# Mutating a minibinder against archaeal FeoA

Target, the archaeal iron transport protein FeoA: MTMESPRSIDRDCSDDSSVGSSVPVAFLKKGEYGKVVNISGKREIKTYLEGLGFIRGTSVRIINNDSSGHILEVKGSRIAIDDGMAMKIMVSL

Starting binder, 89 residues: SVVEVIKAAIKVLEEFTNTIGVKYVFVNVPPPFTSEKFKNKKAIKRAIKLFIKILEFIIEEEPPSSKQKKEIEKAIKDLKEILKELEEN

Folding the sequences together gives this model.
Amino acid sequence: MTMESPRSIDRDCSDDSSVGSSVPVAFLKKGEYGKVVNISGKREIKTYLEGLGFIRGTSVRIINNDSSGHILEVKGSRIAIDDGMAMKIMVSL
Amino acid sequence: SVVEVIKAAIKVLEEFTNTIGVKYVFVNVPPPFTSEKFKNKKAIKRAIKLFIKILEFIIEEEPPSSKQKKEIEKAIKDLKEILKELEEN
Repeated sequence: MTMESPRSIDRDCSDDSSVGSSVPVAFLKKGEYGKVVNISGKREIKTYLEGLGFIRGTSVRIINNDSSGHILEVKGSRIAIDDGMAMKIMVSL
Repeated sequence: SVVEVIKAAIKVLEEFTNTIGVKYVFVNVPPPFTSEKFKNKKAIKRAIKLFIKILEFIIEEEPPSSKQKKEIEKAIKDLKEILKELEEN
């Protein structure tokens, strides 16, 4: 039998590529994509962002980003958010 | 007021983006724009910094006419003045 369950360990050791988790869109680099998973924060802001296309499964591309803010592309529109807002929009890679 | 400066800047942005056919949406403070939404000094600073970034980005990426450039630069100037007042005196 494998000690410490090595095949389980291989399975266990291989969970780094995507924890099945989401990351804030703020973590993406220029030109990268993510798919919207969730938006945290106040209901008003969440509803507004969803109306702009930030709904689960929608692809978001990073056009420009730095510490002062982010410009994203969603459904053919360019959308500007600050870093605090970008930390609340969770995407999967 | 901060609200009026931001509304004026949004109008300038919309007029310019309609001219070039590229849609930009400023999301940091969703409509409706009320004085209540602009009472949080930290949130307002972030919104203003973002708007300045967008306007400067647009000038570089989509060269405006001389008239529109003046309007955008005035909006940037007004936003920077408000930001300076908020950061300190």

The site centers on the target strand from Arg78 to Ile81, which pairs with the binder's backbone at residues 23–27. Target Tyr48 and Leu52 lie on a helix beside it, while Ile63, Asp66 and Ile71 face binder helix 3. Nothing here is measured: all structures and effects on binding are model predictions.

## T17S, P30G, I54F

Incorporating these mutations is predicted to boost affinity greatly. In helix 3, Ile54 packs only on target Ala80, whereas Phe54 also reaches Ile71, Arg78 and Ile79. Gly30 gives up the proline's contacts with target Ile45 and Tyr48, and position 17 makes no steady contact either way. The ring's wider coverage is a plausible cause, though not isolated. This becomes the working design.

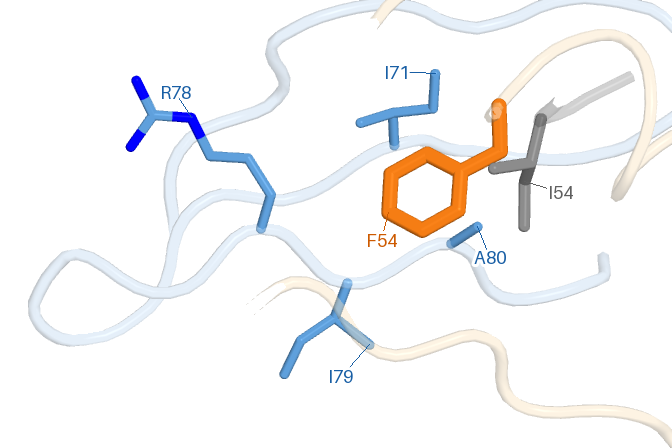
I54F with target Ile71, Arg78, Ile79 and Ala80; the old side chain is gray, the new one orange and the target residues blue. Throughout, dashed lines are the polar contacts of just the one model drawn; the text follows the consensus of the predictions, so the two can differ.

## V22W, R46Y, K49R

The computed verdict on this mutant is strongly detrimental. The original residues only graze the target, at Gly76, Arg78, Asp82 and Ser68. The mutant cannot be placed reliably, so contacts offer no explanation. It is dropped.

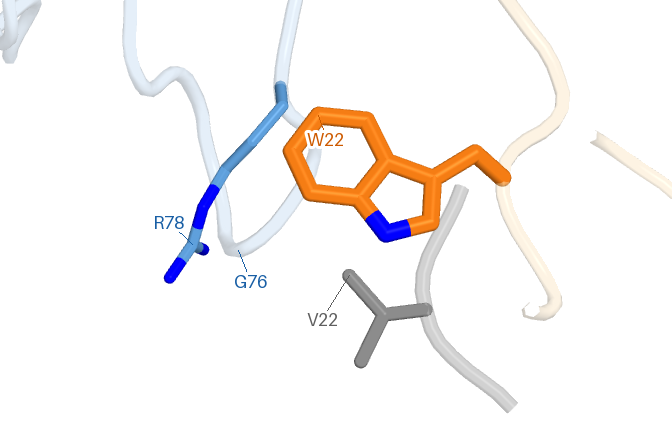
V22W, overlaid on the earlier design's pose, with target Gly76 and Arg78.

## V29E, K53E, F54L

Against the working design, this mutant loses heavily on predicted affinity. Glu53 brings a negative charge near target Asp66, and Leu54 misses the ring's contacts with Arg78 and Ile79. Repulsion and poorer packing probably outweigh the new contacts of loop residue Glu29 with target Asp82, Gly84 and Met85.

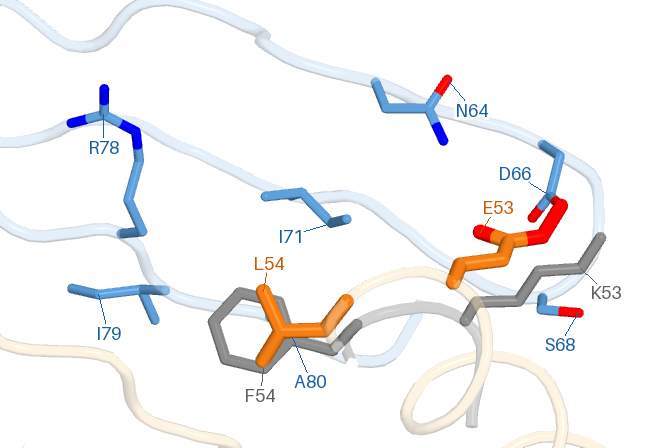
F54L and K53E with target Asp66, Ile71, Arg78 and Ile79.

## V25L, V27F, L50I

These mutations are expected to lower affinity sharply. Leu25 adds packing on target Ile79 and Phe27 on Met85, with their backbone hydrogen bonds intact. However, Ile50 loses the leucine's contacts with target Gly69, Ala80 and Ile81, and binder Phe54 loses Arg78 and Ile79. Extra bulk along the strand may unseat helix 3. The working design stays.

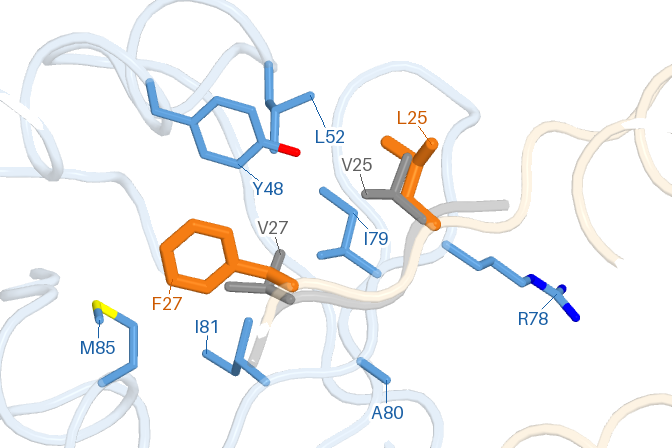
V27F and V25L with target Tyr48, Leu52, Ile79 and Met85.

## V22R

With V22R, binding rises, per model. Val22, in a loop, only brushes target Gly76 and Arg78; the longer arginine packs on Arg78 despite their like charges. Binder Glu61 also gains packing and a salt bridge with Arg78, which may offset the repulsion. Arg22 is carried forward.

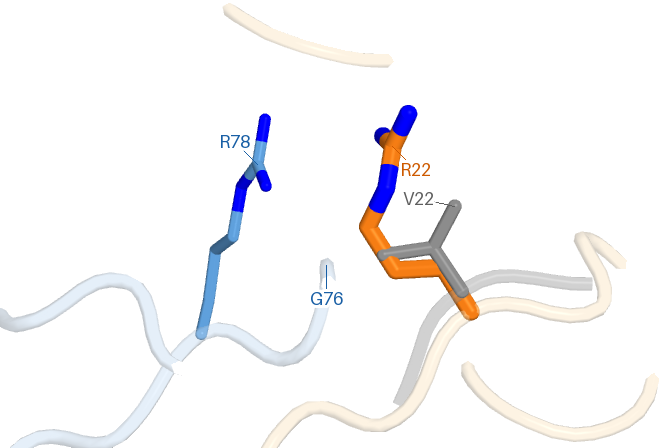
V22R with target Gly76 and Arg78.

## V27I, R46K, F54I

Incorporating these three is predicted to reduce affinity steeply. Ile27 trades target Met85 for Leu52 and Ile79, and Lys46 makes no steady contact. Ile54 loses target Arg78 and Ile79, while the salt bridge to Arg78 passes from binder Glu61 to Glu62. Removing the ring is again a suspect, and the mutant is discarded.

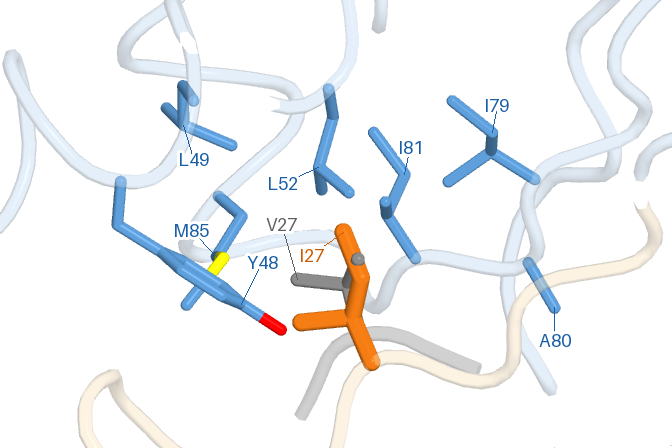
V27I with target Tyr48, Leu52, Ile79 and Met85.

## V27N, L50V, F54M

The model judges this combination highly detrimental. Polar Asn27 sits against target Tyr48 and Ile81 and loses Met85. The shorter Val50 no longer reaches target Ser68 or Gly69, and Met54 loses Arg78. Thinner hydrophobic packing seems to outweigh a new salt bridge from binder Arg46 to target Asp82. None is kept.

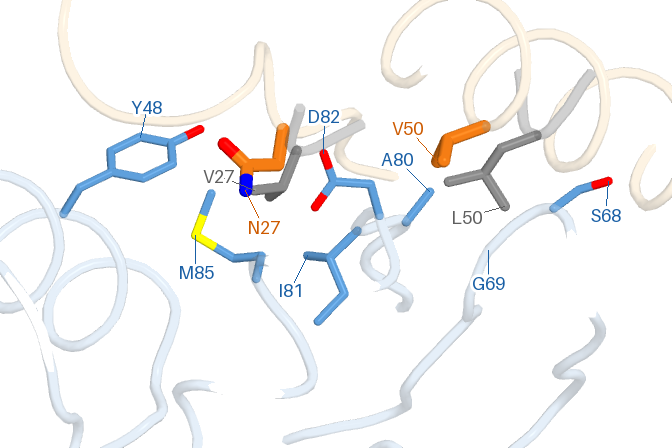
L50V and V27N with target Tyr48, Ser68, Gly69 and Ile81.

## N28G, K53F, F57W

This mutant beats the working design on predicted affinity. Phe53 gives up the lysine's salt bridge with target Asp66 but packs across Asn64, Asn65, Asp66 and Ile71. Trp57 keeps the phenylalanine's partners, target Ile63, Ile71 and Arg78, with a larger ring. Gly28 forms backbone hydrogen bonds with target Ala80 and Asp82, where asparagine hardly made contact. Broader aromatic coverage may explain the gain. All three are carried forward, with binder Glu62 replacing Glu61 as Arg78's salt-bridge partner.

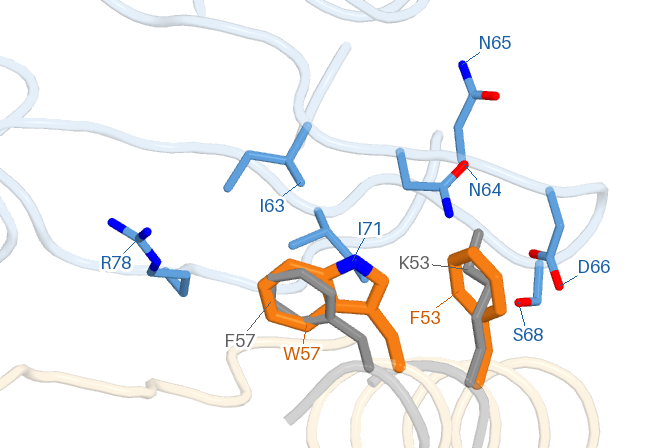
K53F and F57W with target Ile63, Asn64, Asn65, Asp66, Ile71 and Arg78.

## R46K

R46K is expected to leave affinity intact. Arg46 in helix 3 skims target Ser68, and lysine packs against it. The swap preserves the charge at a peripheral position, which probably limits its effect. Arg46 stays.

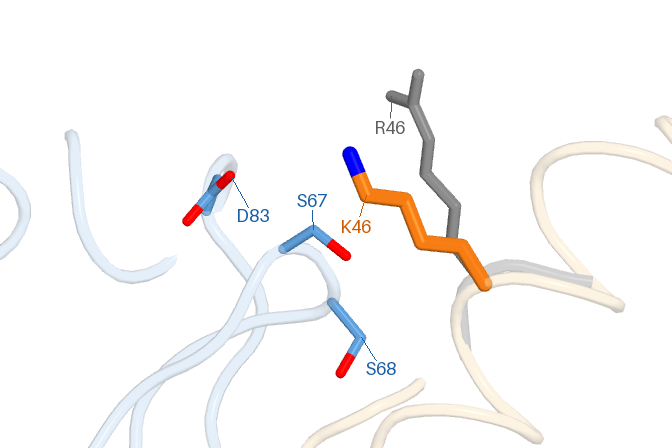
R46K with target Ser67, Ser68 and Asp83.

## P31G

With P31G, modelled binding holds steady. Pro31 packs on target Tyr48, whereas glycine only brushes Ile45, Tyr48 and Met85. The binder's neighboring Pro32 takes up the Tyr48 contact, perhaps compensating. Pro31 stays.

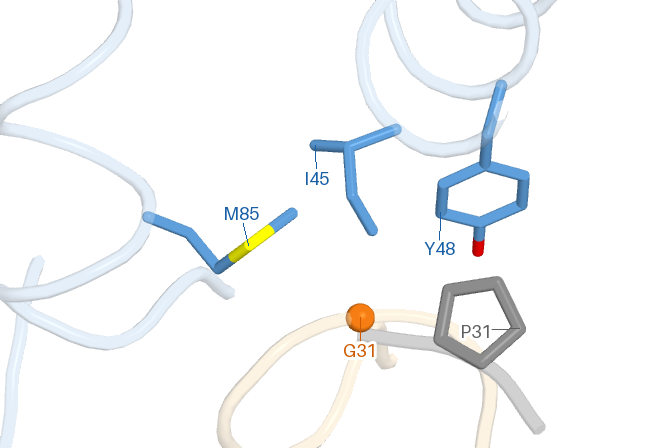
P31G with target Ile45, Tyr48 and Met85.

## K23P

Incorporating K23P is not predicted to alter affinity. Both residues pack on target Ser77 and form a backbone hydrogen bond with Arg78. Proline lacks an amide hydrogen, so the bond presumably uses its carbonyl. Lys23 is retained.

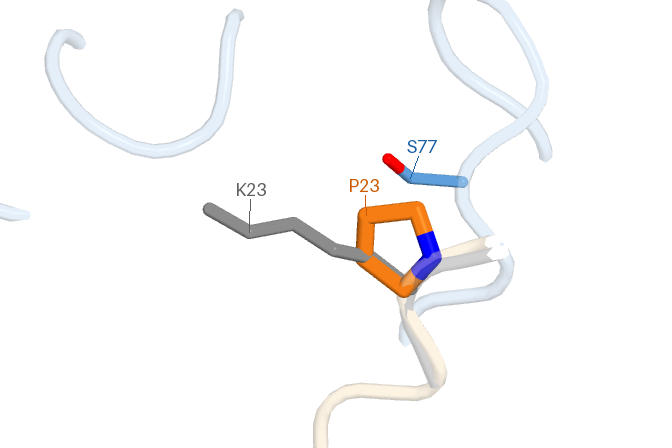
K23P with target Ser77.

## V25E, V27Y, G30I

The predicted verdict here is detrimental. Glu25 keeps its strand hydrogen bonds but puts a charged side chain against hydrophobic target Leu52 and Ile79, a likely cost. Tyr27 adds target Leu49 and Met85, while Ile30, like glycine, just grazes Met85. The mutant is set aside.

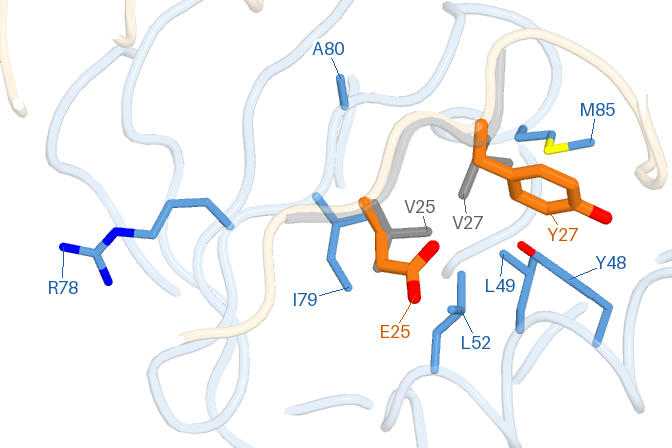
V27Y and V25E with target Tyr48, Leu49, Leu52, Ile79 and Met85.

## F53E, F54I, E62Q

Against the working design, this mutant falls far behind on computed affinity. Glu53 hydrogen-bonds to target Ser68 but loses the ring's packing and approaches the like-charged Asp66. Ile54 loses target Arg78, and neutral Gln62 forfeits the salt bridge to it. Any of these could contribute, and none is kept.

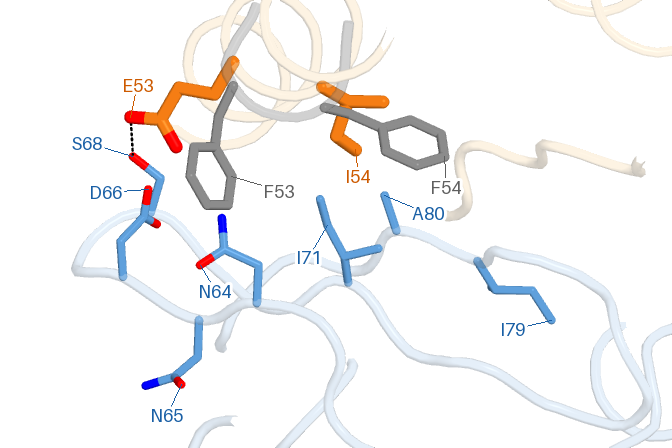
F53E and F54I with target Asp66, Ser68, Ile71 and Ala80.

## V29G, F53L, E62Y

These mutations are expected to lower affinity. Leu53 holds target Ile71 but loses Asn64, Asn65 and Asp66, suggesting that the ring's breadth matters beyond hydrophobicity. Tyr62 loses the salt bridge to target Arg78, although binder Glu61 takes it over. Position 29 remains marginal. The working design stands.

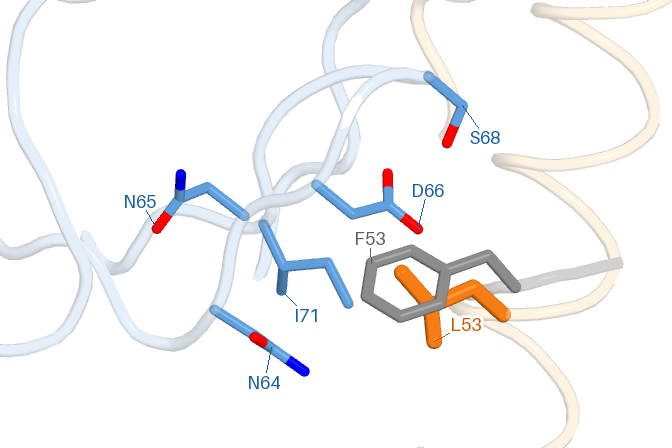
F53L with target Asn64, Asn65, Asp66 and Ile71.

## K49V

With K49V, binding is about the same, per model. In helix 3, valine packs on target Ser68, which lysine only brushes. Neither the small added contact nor the lost charge appears to matter much. Lys49 stays.

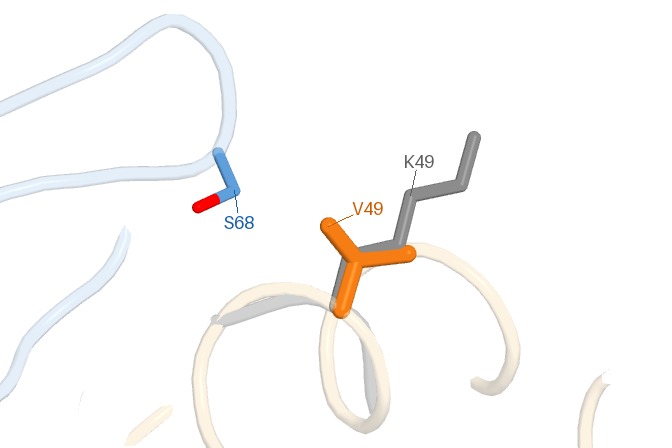
K49V with target Ser68.

## K23Q

Incorporating K23Q leaves predicted affinity essentially unchanged. Glutamine preserves the packing on target Ser77 and the backbone bond to Arg78. Together with the proline result, this suggests the position works mainly through its backbone. Lys23 stays.

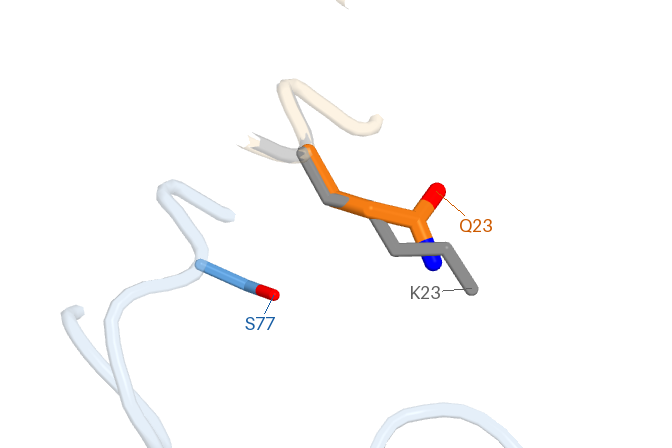
K23Q with target Ser77.

## G28N

The model finds this reversion inconsequential. Asn28 loses glycine's backbone bonds to target Ala80 and Asp82, and the contacts do not explain why this costs so little. The tie suggests that the earlier joint gain came mostly from K53F, F57W or both. Gly28 stays.

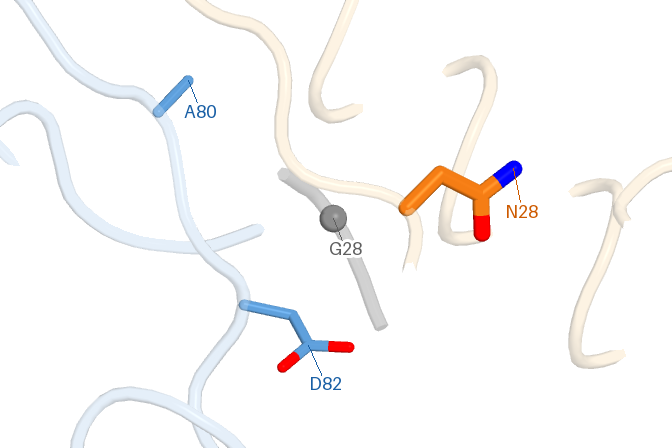
G28N with target Ala80 and Asp82.

## The final design

The best design overall carries T17S, V22R, N28G, P30G, K53F, I54F and F57W. It is predicted to bind far better than the starting binder, with a confidently modelled interface.

Final sequence: SVVEVIKAAIKVLEEFSNTIGRKYVFVGVGPPFTSEKFKNKKAIKRAIKLFIFFLEWIIEEEPPSSKQKKEIEKAIKDLKEILKELEEN

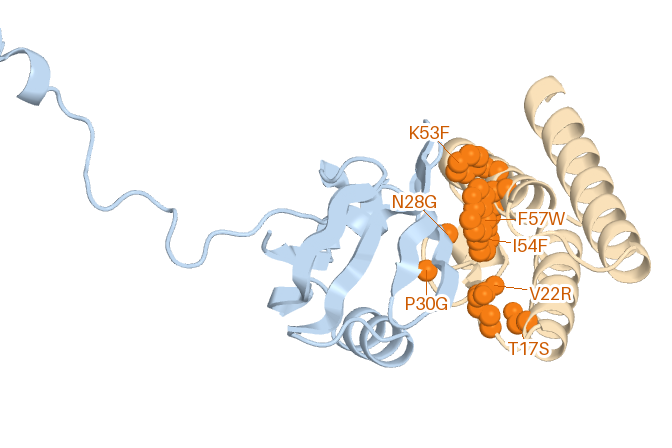
The final complex, with the target pale blue, the binder pale orange and the side chains that differ from the start as orange spheres.

## What this target wants

The predictions favor backbone pairing between binder residues 23–27 and target Arg78 and Ala80, with compact valines at 25 and 27 against target Leu52, Tyr48 and Ile81. They also favor a broad hydrophobic face on helix 3: Leu50 over target Ala80 and Ile81, and aromatic rings at 53, 54 and 57 around Ile71. Arginine at 22, the only isolated improvement, packs on target Arg78, which also pairs with a binder glutamate at 61 or 62.

The modelled losses argue against glutamate at 53 near target Asp66, nonaromatic residues at 54, β-branched residues at 50, and larger or polar residues at 25 and 27. Each appears only alongside other mutations, so its individual cost is uncertain. Binder positions 23, 28, 31, 46 and 49 tolerate the single substitutions tried, with no clear predicted gain.